Antibody swaps against a glutaredoxin domain

A histidine at the start of a helix, within reach of both antibody chains, is the landmark of this site. It belongs to the target, a glutaredoxin domain-containing protein from Bacilli, and the binder is an antibody Fv.

Target sequence: MTQTNQEANIILWAKDGCHYCQEIKDFFQEKELAYQVIDVTQQDNFRDILFAKYGIRYVPVVEVAPAGSQTYQGITDLGLEHVINGLRQAEIGV

Starting design: VH: QVQLKESGPGLVAPSQSLSITCTVSGFSLSIARINWVRQPPGKGLEWLGMIAFRGRTDYNSALKSRLSISKDNSKSQVFLKMNSLHTDDTARYYCARVYRMGMAYWGQGTTLTVSS VL: DIQMTQSPASLSASVGETVTITCRASGNDSDLLAWYQQKQGKSPQLLVYYASKLADGVPSRFSGSGSGTQYSLKINSLQPEDFGSYYCQHVGDDPPTFGGGTKLEIK

Modelled complex:
């Protein structure tokens, strides 16, 4: 059985109408990566969580925990290239 | 080392078309978002448009009917085309790469003069 | 499109003074606002991103602040190398428009 990226945990913080967010979703779907979405569109308290963790209130934010880990790394820089770099640092083949 | 360099015709007559090439190095164009910005002499910066890594483009709404942005990832080149030039299009034209949350890398720009 | 209204259009100040430049956005866009410095004849250089974070190598006398639709760039203890033009930009999703600019001149 081939090990897949679905053993890692990927969370995308996103909102409606966000083109950067959609680019990341399209990339995850193209690469067949499993991920969960936290939708902040009408959830200001979710933005408070991002602020407490990362000092930012914008989306997209990608969080990744490698397989078998409960420790998430946050990717807060805007743009797909930063998401790709962060996934590679978590040893997710992309 | 990240670099961007614009090259264009320098001088063009009114009603003709502009074609400017942005050649990049030090990063993969296939995963980057590139913006085009111009600056008329003595005036401010004007965003023209952008191309995202998957080829989605967006344009300044006032100029949209005259602009086209495309790229060739294998040549590390981004292309700006502008049709129906008039003297108000005289400006310095820049390409810039978004990094983190801003346009952190800029080319030196290339000057276009539109004159009869 | 989100429009940026930047003020003042020009500003004259002496070395050592503190100056403030402001931008108002026509809509709220998650505080994804950048500030740029442009010296005459040069390309713009990023000073501040996400309204308040300094880009690498930018002196600490620069600071950005604001949220929602109101933003400011503050330059403490103005130095001779700080004169030039300053631009704000909404770097959010679409389209990332610039403010009209502020020309900072030394008295």
């Amino acid at each position: 059985m081939t090990q897949t990226n679905q053993e890692a945990n990927i969370i995308l913080w996103a909102k409606d109408g966000c083109h950067y967010c959609q680019e990341i979703k399209d990339f995850f779907q193209e690469k067949e990566l499993a991920y969960q979405v936290i939708d902040v569109t009408q959830q200001d308290n979710f933005r408070d969580i991002l602020f407490a963790k990362y000092g930012i209130r914008y989306v997209p934010v990608v969080e990744v925990a490698p397989a078998g880990s409960q420790t998430y790394q946050g990717i807060t820089d805007l743009g797909l290239e930063h998401v790709i770099n962060g996934l590679r640092q978590a040893e997710i083949g992309v | 080392q990240v670099q961007l360099k614009e090259s264009g015709p320098g001088l063009v007559a009114p009603s003709q078309s502009l074609s400017i090439t942005c050649t990049v190095s030090g990063f993969s164009l296939s995963i980057a978002r590139i913006n085009w910005v111009r600056q008329p002499p003595g005036k401010g910066l004007e965003w023209l448009g952008m191309i995202a890594f998957r080829g989605r483009t967006d344009y300044n709404s006032a100029l949209k009917s005259r602009l086209s942005i495309s790229k060739d990832n294998s040549k590390s080149q981004v292309f700006l085309k502008m049709n129906s030039l008039h003297t108000d299009d005289t400006a310095r034209y820049y390409c810039a790469r978004v990094y983190r949350m801003g346009m952190a890398y800029w080319g030196q720009g290339t000057t276009l003069t539109v004159s009869s | 499109d989100i429009q940026m209204t930047q003020s003042p259009a020009s500003l004259s100040a002496s070395v050592g003074e503190t100056v403030t430049i402001t931008c108002r956005a026509s809509g709220n866009d998650s505080d994804l606002l950048a500030w740029y410095q442009q010296k005459q004849g040069k390309s713009p250089q990023l000073l501040v991103y996400y309204a308040s974070k300094l880009a690498d190598g930018v002196p600490s006398r620069f600071s950005g602040s604001g949220s929602g639709t109101q933003y400011s760039l503050k330059i403490n203890s103005l130095q001779p190398e700080d004169f030039g033009s300053y631009y704000c930009q909404h770097v959010g999703d679409d389209p990332p428009t610039f403010g009209g600019g502020t020309k900072l001149e030394i008295k």

All structures and outcomes here come from computational prediction, and none is measured. Antibody residues are marked VH or VL and numbered sequentially along each chain. Each variant is made from, and compared with, the incumbent, the best design so far.

1. What does VL S30V do in CDR-L1? Result: It ranks about the same, and the starting design stays. Serine rests against target Y58, whereas valine finds no lasting partner. Nearby contacts are both gained and lost, which may even things out.

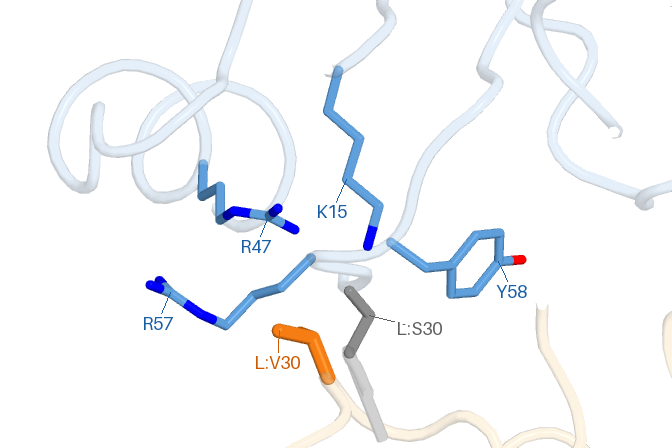
VL S30V is shown with the old side chain in gray, the new one in orange, and target K15, R47, R57 and Y58 in blue. These views use one predicted model apiece and draw its polar contacts as dashes; the text goes by what most predictions agree on, which may be fewer bonds.

2. How do VH R33I in CDR-H1 and VH M101G in CDR-H3 fare together? Result: The pair comes out level in the prediction and is not kept. Isoleucine still lies against target Y20 but lacks arginine's hydrogen bond to it and salt bridge with target E23. Glycine gives up methionine's packing against target Y58 and L78, only grazing the latter. The tie could reflect neutral swaps or opposing effects.

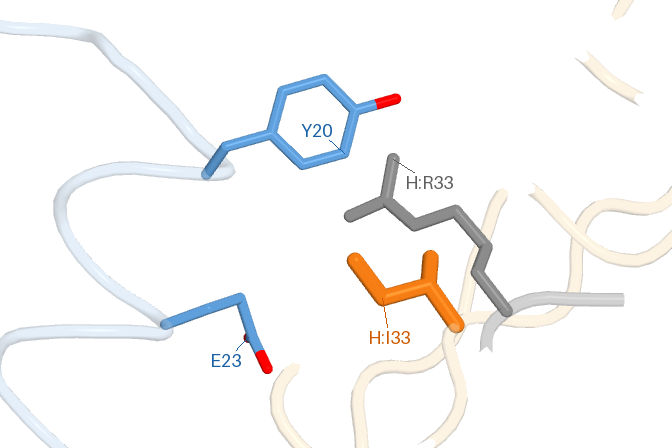
VH R33I is shown with target Y20 and E23.

3. What follows from VL S30D? Result: The swap is computed to be favorable and joins the incumbent. Aspartate keeps serine's contact with target Y58 and adds salt bridges to target K15 and R47. A negative charge probably suits this basic patch better than a small neutral group does.

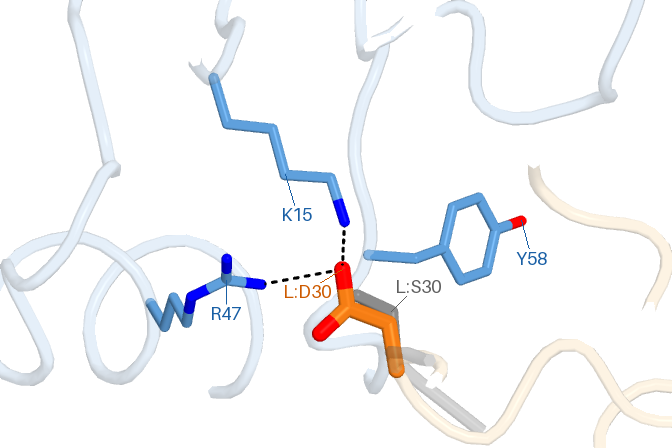
VL S30D appears beside target K15, R47 and Y58.

4. Does VH R100K in CDR-H3 change the ranking? Result: It makes little difference, so arginine stays. Lysine remains against target D77 but loses the salt bridge to it, along with backbone-mediated hydrogen bonds to target L78 and H82. The contacts do not explain why these losses are tolerated.

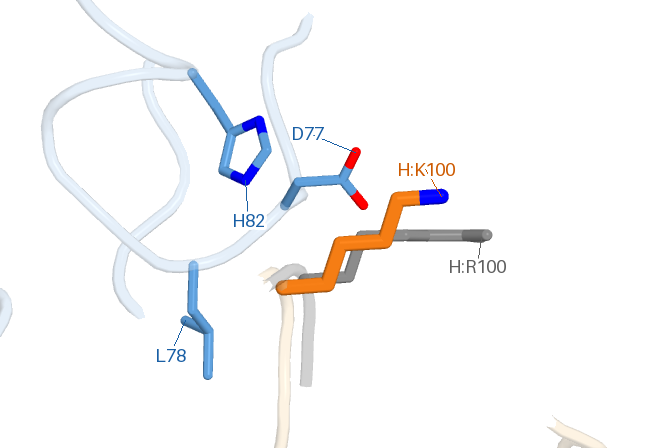
VH R100K is drawn with target D77, L78 and H82.

5. What happens with VH R33G plus VL D94E in CDR-L3? Result: The variant ranks worse and is dropped. Glycine loses all of arginine's interactions with target Y20 and E23, while glutamate loses aspartate's faint contact with target H19. VL D93 also stops hydrogen bonding to that histidine. The missing arginine is a plausible cause, but this variant does not separate the swaps.

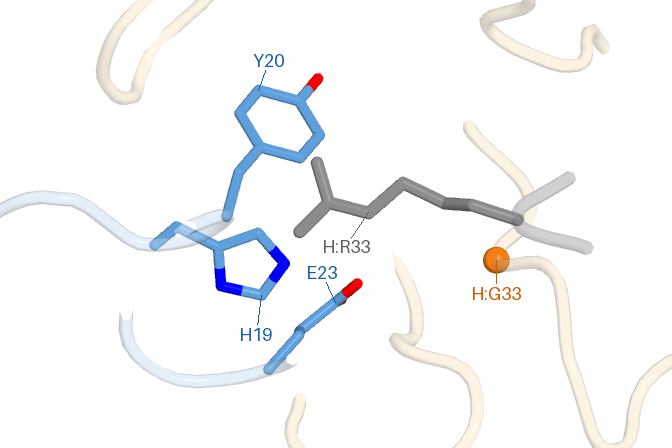
VH R33G is shown near target H19, Y20 and E23.

6. How does VH I31K in CDR-H1 compare? Result: It comes out behind in the prediction. Isoleucine nestles against target E81 and I84. Lysine keeps only the latter contact and brings its positive charge close to target R88, so repulsion and poorer packing may both contribute.

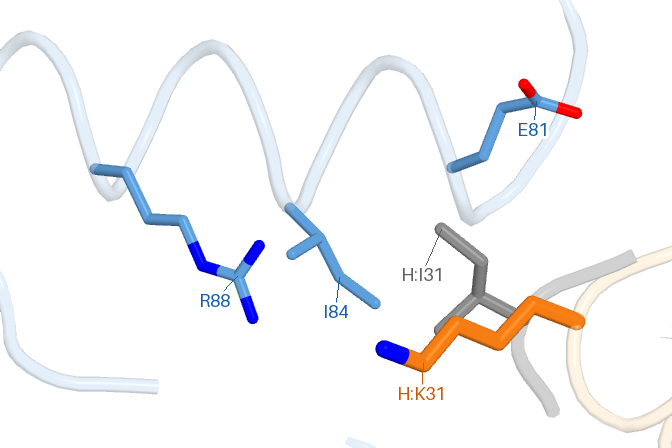
VH I31K appears with target E81, I84 and R88.

7. What about VH R33N with VH R100K? Result: The combination is computed to be unfavorable. Asparagine hydrogen bonds to target E23 in place of the salt bridge and lets go of target Y20. Lysine again keeps only its packing against target D77. Since VH R100K alone changes little, suspicion falls on VH R33N or on the two acting together.

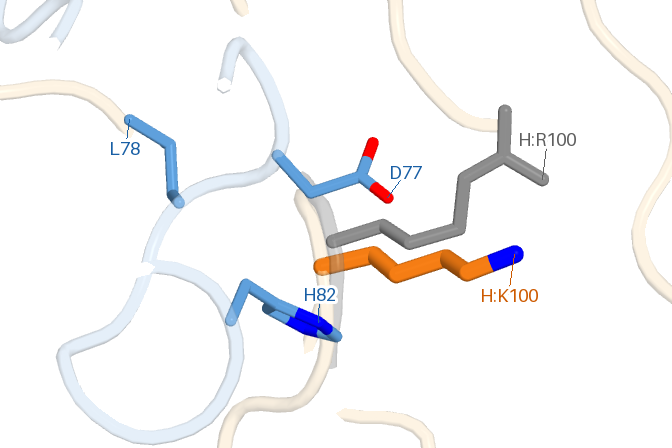
VH R100K is shown beside target D77, L78 and H82.

8. How does VH R33N fare alone? Result: It ranks worse, and arginine remains. Asparagine only brushes target Y20 and E23, both of which arginine engages directly. The shorter, neutral side chain seems to lack the reach and charge that this helix favors.

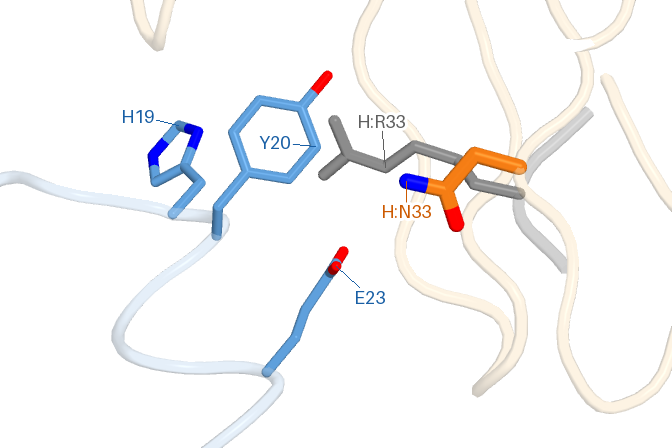
VH R33N is drawn with target H19, Y20 and E23.

9. What comes of VH A32S in CDR-H1 with VH F53Y in CDR-H2? Result: The pair comes out ahead in the prediction, and both swaps carry forward. Serine turns alanine's glancing contact with target E81 into a hydrogen bond. Tyrosine preserves phenylalanine's packing against target E23, F27 and L80, adding hydrogen bonds to target E30 and, through backbone, to target E23. Each swap places a hydroxyl near an acidic side chain, which may explain the gain, though neither can be credited alone.

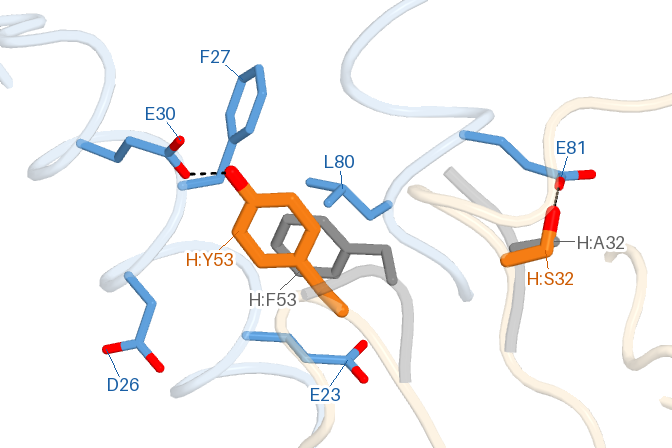
VH F53Y and VH A32S appear with target E23, D26, F27, E30, L80 and E81.

10. What is the effect of VH A52L in CDR-H2? Result: The variant ranks worse and is set aside. Alanine hardly reaches target E23, while leucine presses against it. A bulky nonpolar group may shield that carboxylate from water without offering it a polar partner.

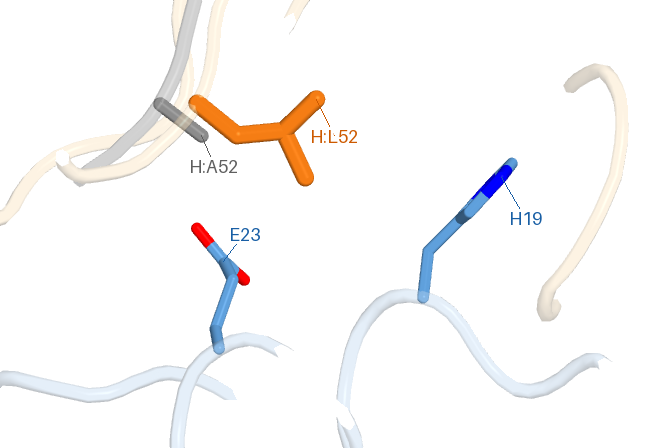
VH A52L is shown with target H19 and E23.

11. How does VH M101G fare alone? Result: It is computed to be favorable and enters the incumbent. Methionine's packing against target Y58 and L78 gives way to faint contacts with target Y20 and L78. Meanwhile VL Y50 settles against target L78, hydrogen bonding to its backbone and to target D77. Removing the side chain may let that tyrosine sit better. This apparently outweighs the loss of its contact with target I56 and of hydrogen bonds from VH S32 to target E81 and from VH R100 to target L78.

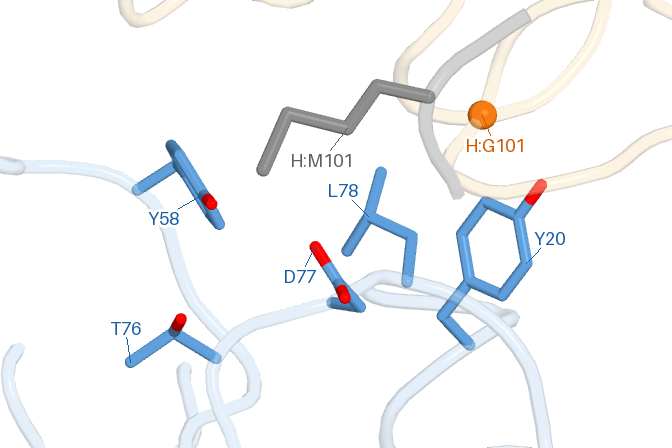
VH M101G is drawn among target Y20, Y58, T76, D77 and L78.

12. Where does VH A52H place? Result: It comes out behind in the prediction, so alanine stays. Like alanine, histidine only skims target E23, and it also grazes target H19. Elsewhere VH R33 gains a hydrogen bond to target Y20, and VH R100 loses one to target H82. These contacts give no clear cause, but the leucine and histidine outcomes together suggest a preference for a small residue.

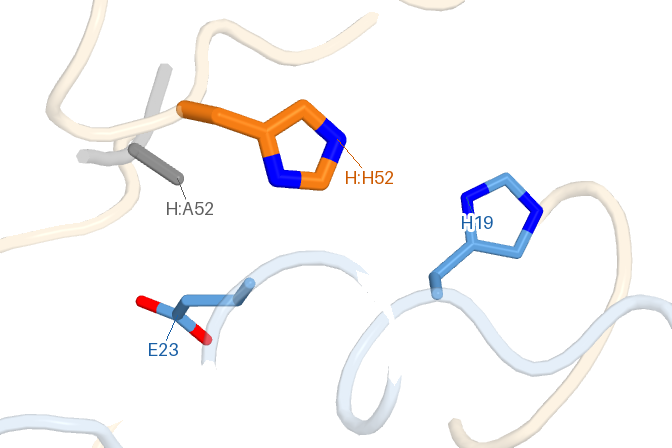
VH A52H appears beside target H19 and E23.

13. What do VH R33F and, in CDR-H2, VH D58Y do together? Result: The variant ranks far worse. Phenylalanine lies against target Y20 and E23 but cannot form arginine's salt bridge. The new tyrosine meets target H19 and hydrogen bonds to target E23, where aspartate has no stable contact. The salt bridge from VH R100 to target D77 also disappears, as does some packing against target L78 and L80. Lost charge pairing may outweigh the new aromatic contacts, though each swap's share is unknown.

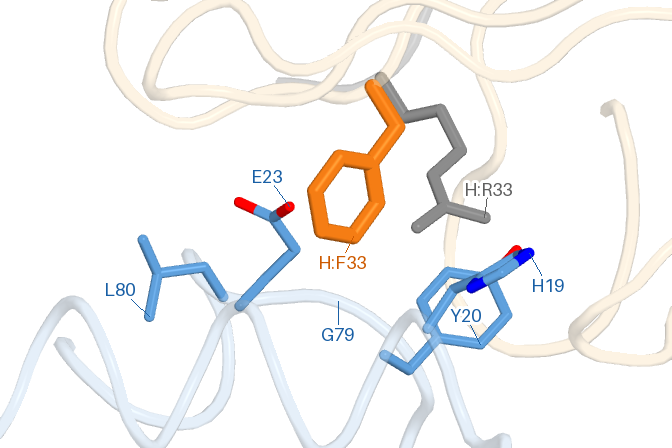
VH R33F is shown with target H19, Y20, E23, G79 and L80.

14. What does VL D30Y do? Result: It finishes about even with the incumbent, which keeps aspartate. Tyrosine gives up the salt bridges to target K15 and R47, but hydrogen bonds to target D44 and lies along target R47, R57 and Y58. Broader packing and a polar contact seem to make up for the charge.

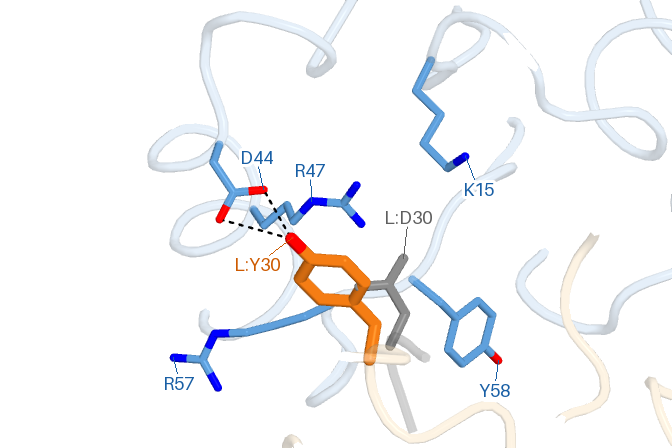
VL D30Y is drawn with target K15, D44, R47, R57 and Y58.

15. How does VH R33I fare alone? Result: The swap is computed to be unfavorable and is not kept. Isoleucine contacts target Y20 and E23 without arginine's salt bridge, and VH R100 loses its own bridge to target D77. The tie in variant 2 may therefore reflect VH M101G offsetting this swap, although the incumbent has changed since then.

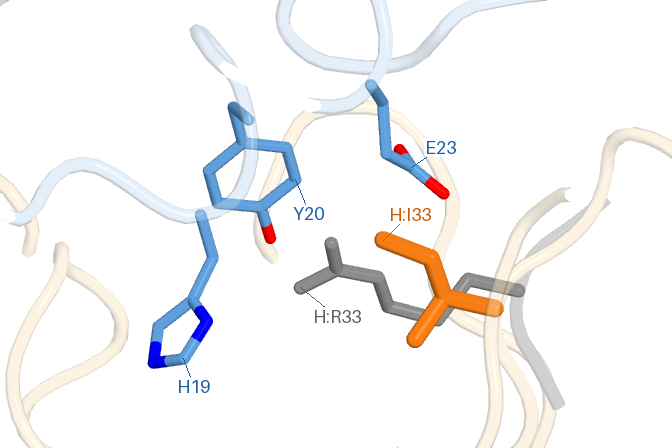
VH R33I appears with target H19, Y20 and E23.

The best design overall is variant 11, which carries VL S30D, VH A32S, VH F53Y and VH M101G. It ranks far better than the start, and its interface is predicted with confidence.

Final design: VH: QVQLKESGPGLVAPSQSLSITCTVSGFSLSISRINWVRQPPGKGLEWLGMIAYRGRTDYNSALKSRLSISKDNSKSQVFLKMNSLHTDDTARYYCARVYRGGMAYWGQGTTLTVSS VL: DIQMTQSPASLSASVGETVTITCRASGNDDDLLAWYQQKQGKSPQLLVYYASKLADGVPSRFSGSGSGTQYSLKINSLQPEDFGSYYCQHVGDDPPTFGGGTKLEIK

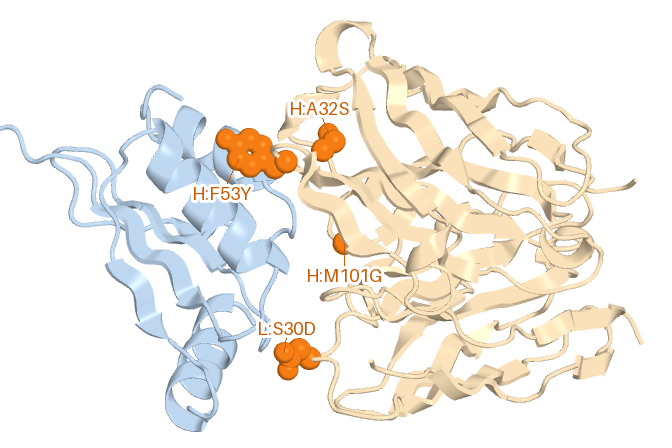
The final complex shows the target in pale blue, the antibody in pale orange, and side chains that differ from the start as orange spheres.

What does this target want from a binder? The predictions favor matching its charges patch by patch. Arginine at VH 33 pairs with target E23 while resting on target Y20, and no variant replacing it comes out ahead. VH R56, VH R97 and VH R100 pair with target D26, E81 and D77 respectively, though only VH 100 is varied, and lysine does about as well there. At VL 30, facing target K15 and R47, aspartate is favored and tyrosine is comparable. VL D93 and VL D94 hydrogen bond to target H19.

The predictions also favor isoleucine at VH 31, serine at VH 32 together with tyrosine at VH 53, and glycine at VH 101, with VL Y50 against target L78. They disfavor lysine at VH 31 near target R88, bulky residues at VH 52, and neutral side chains at VH 33.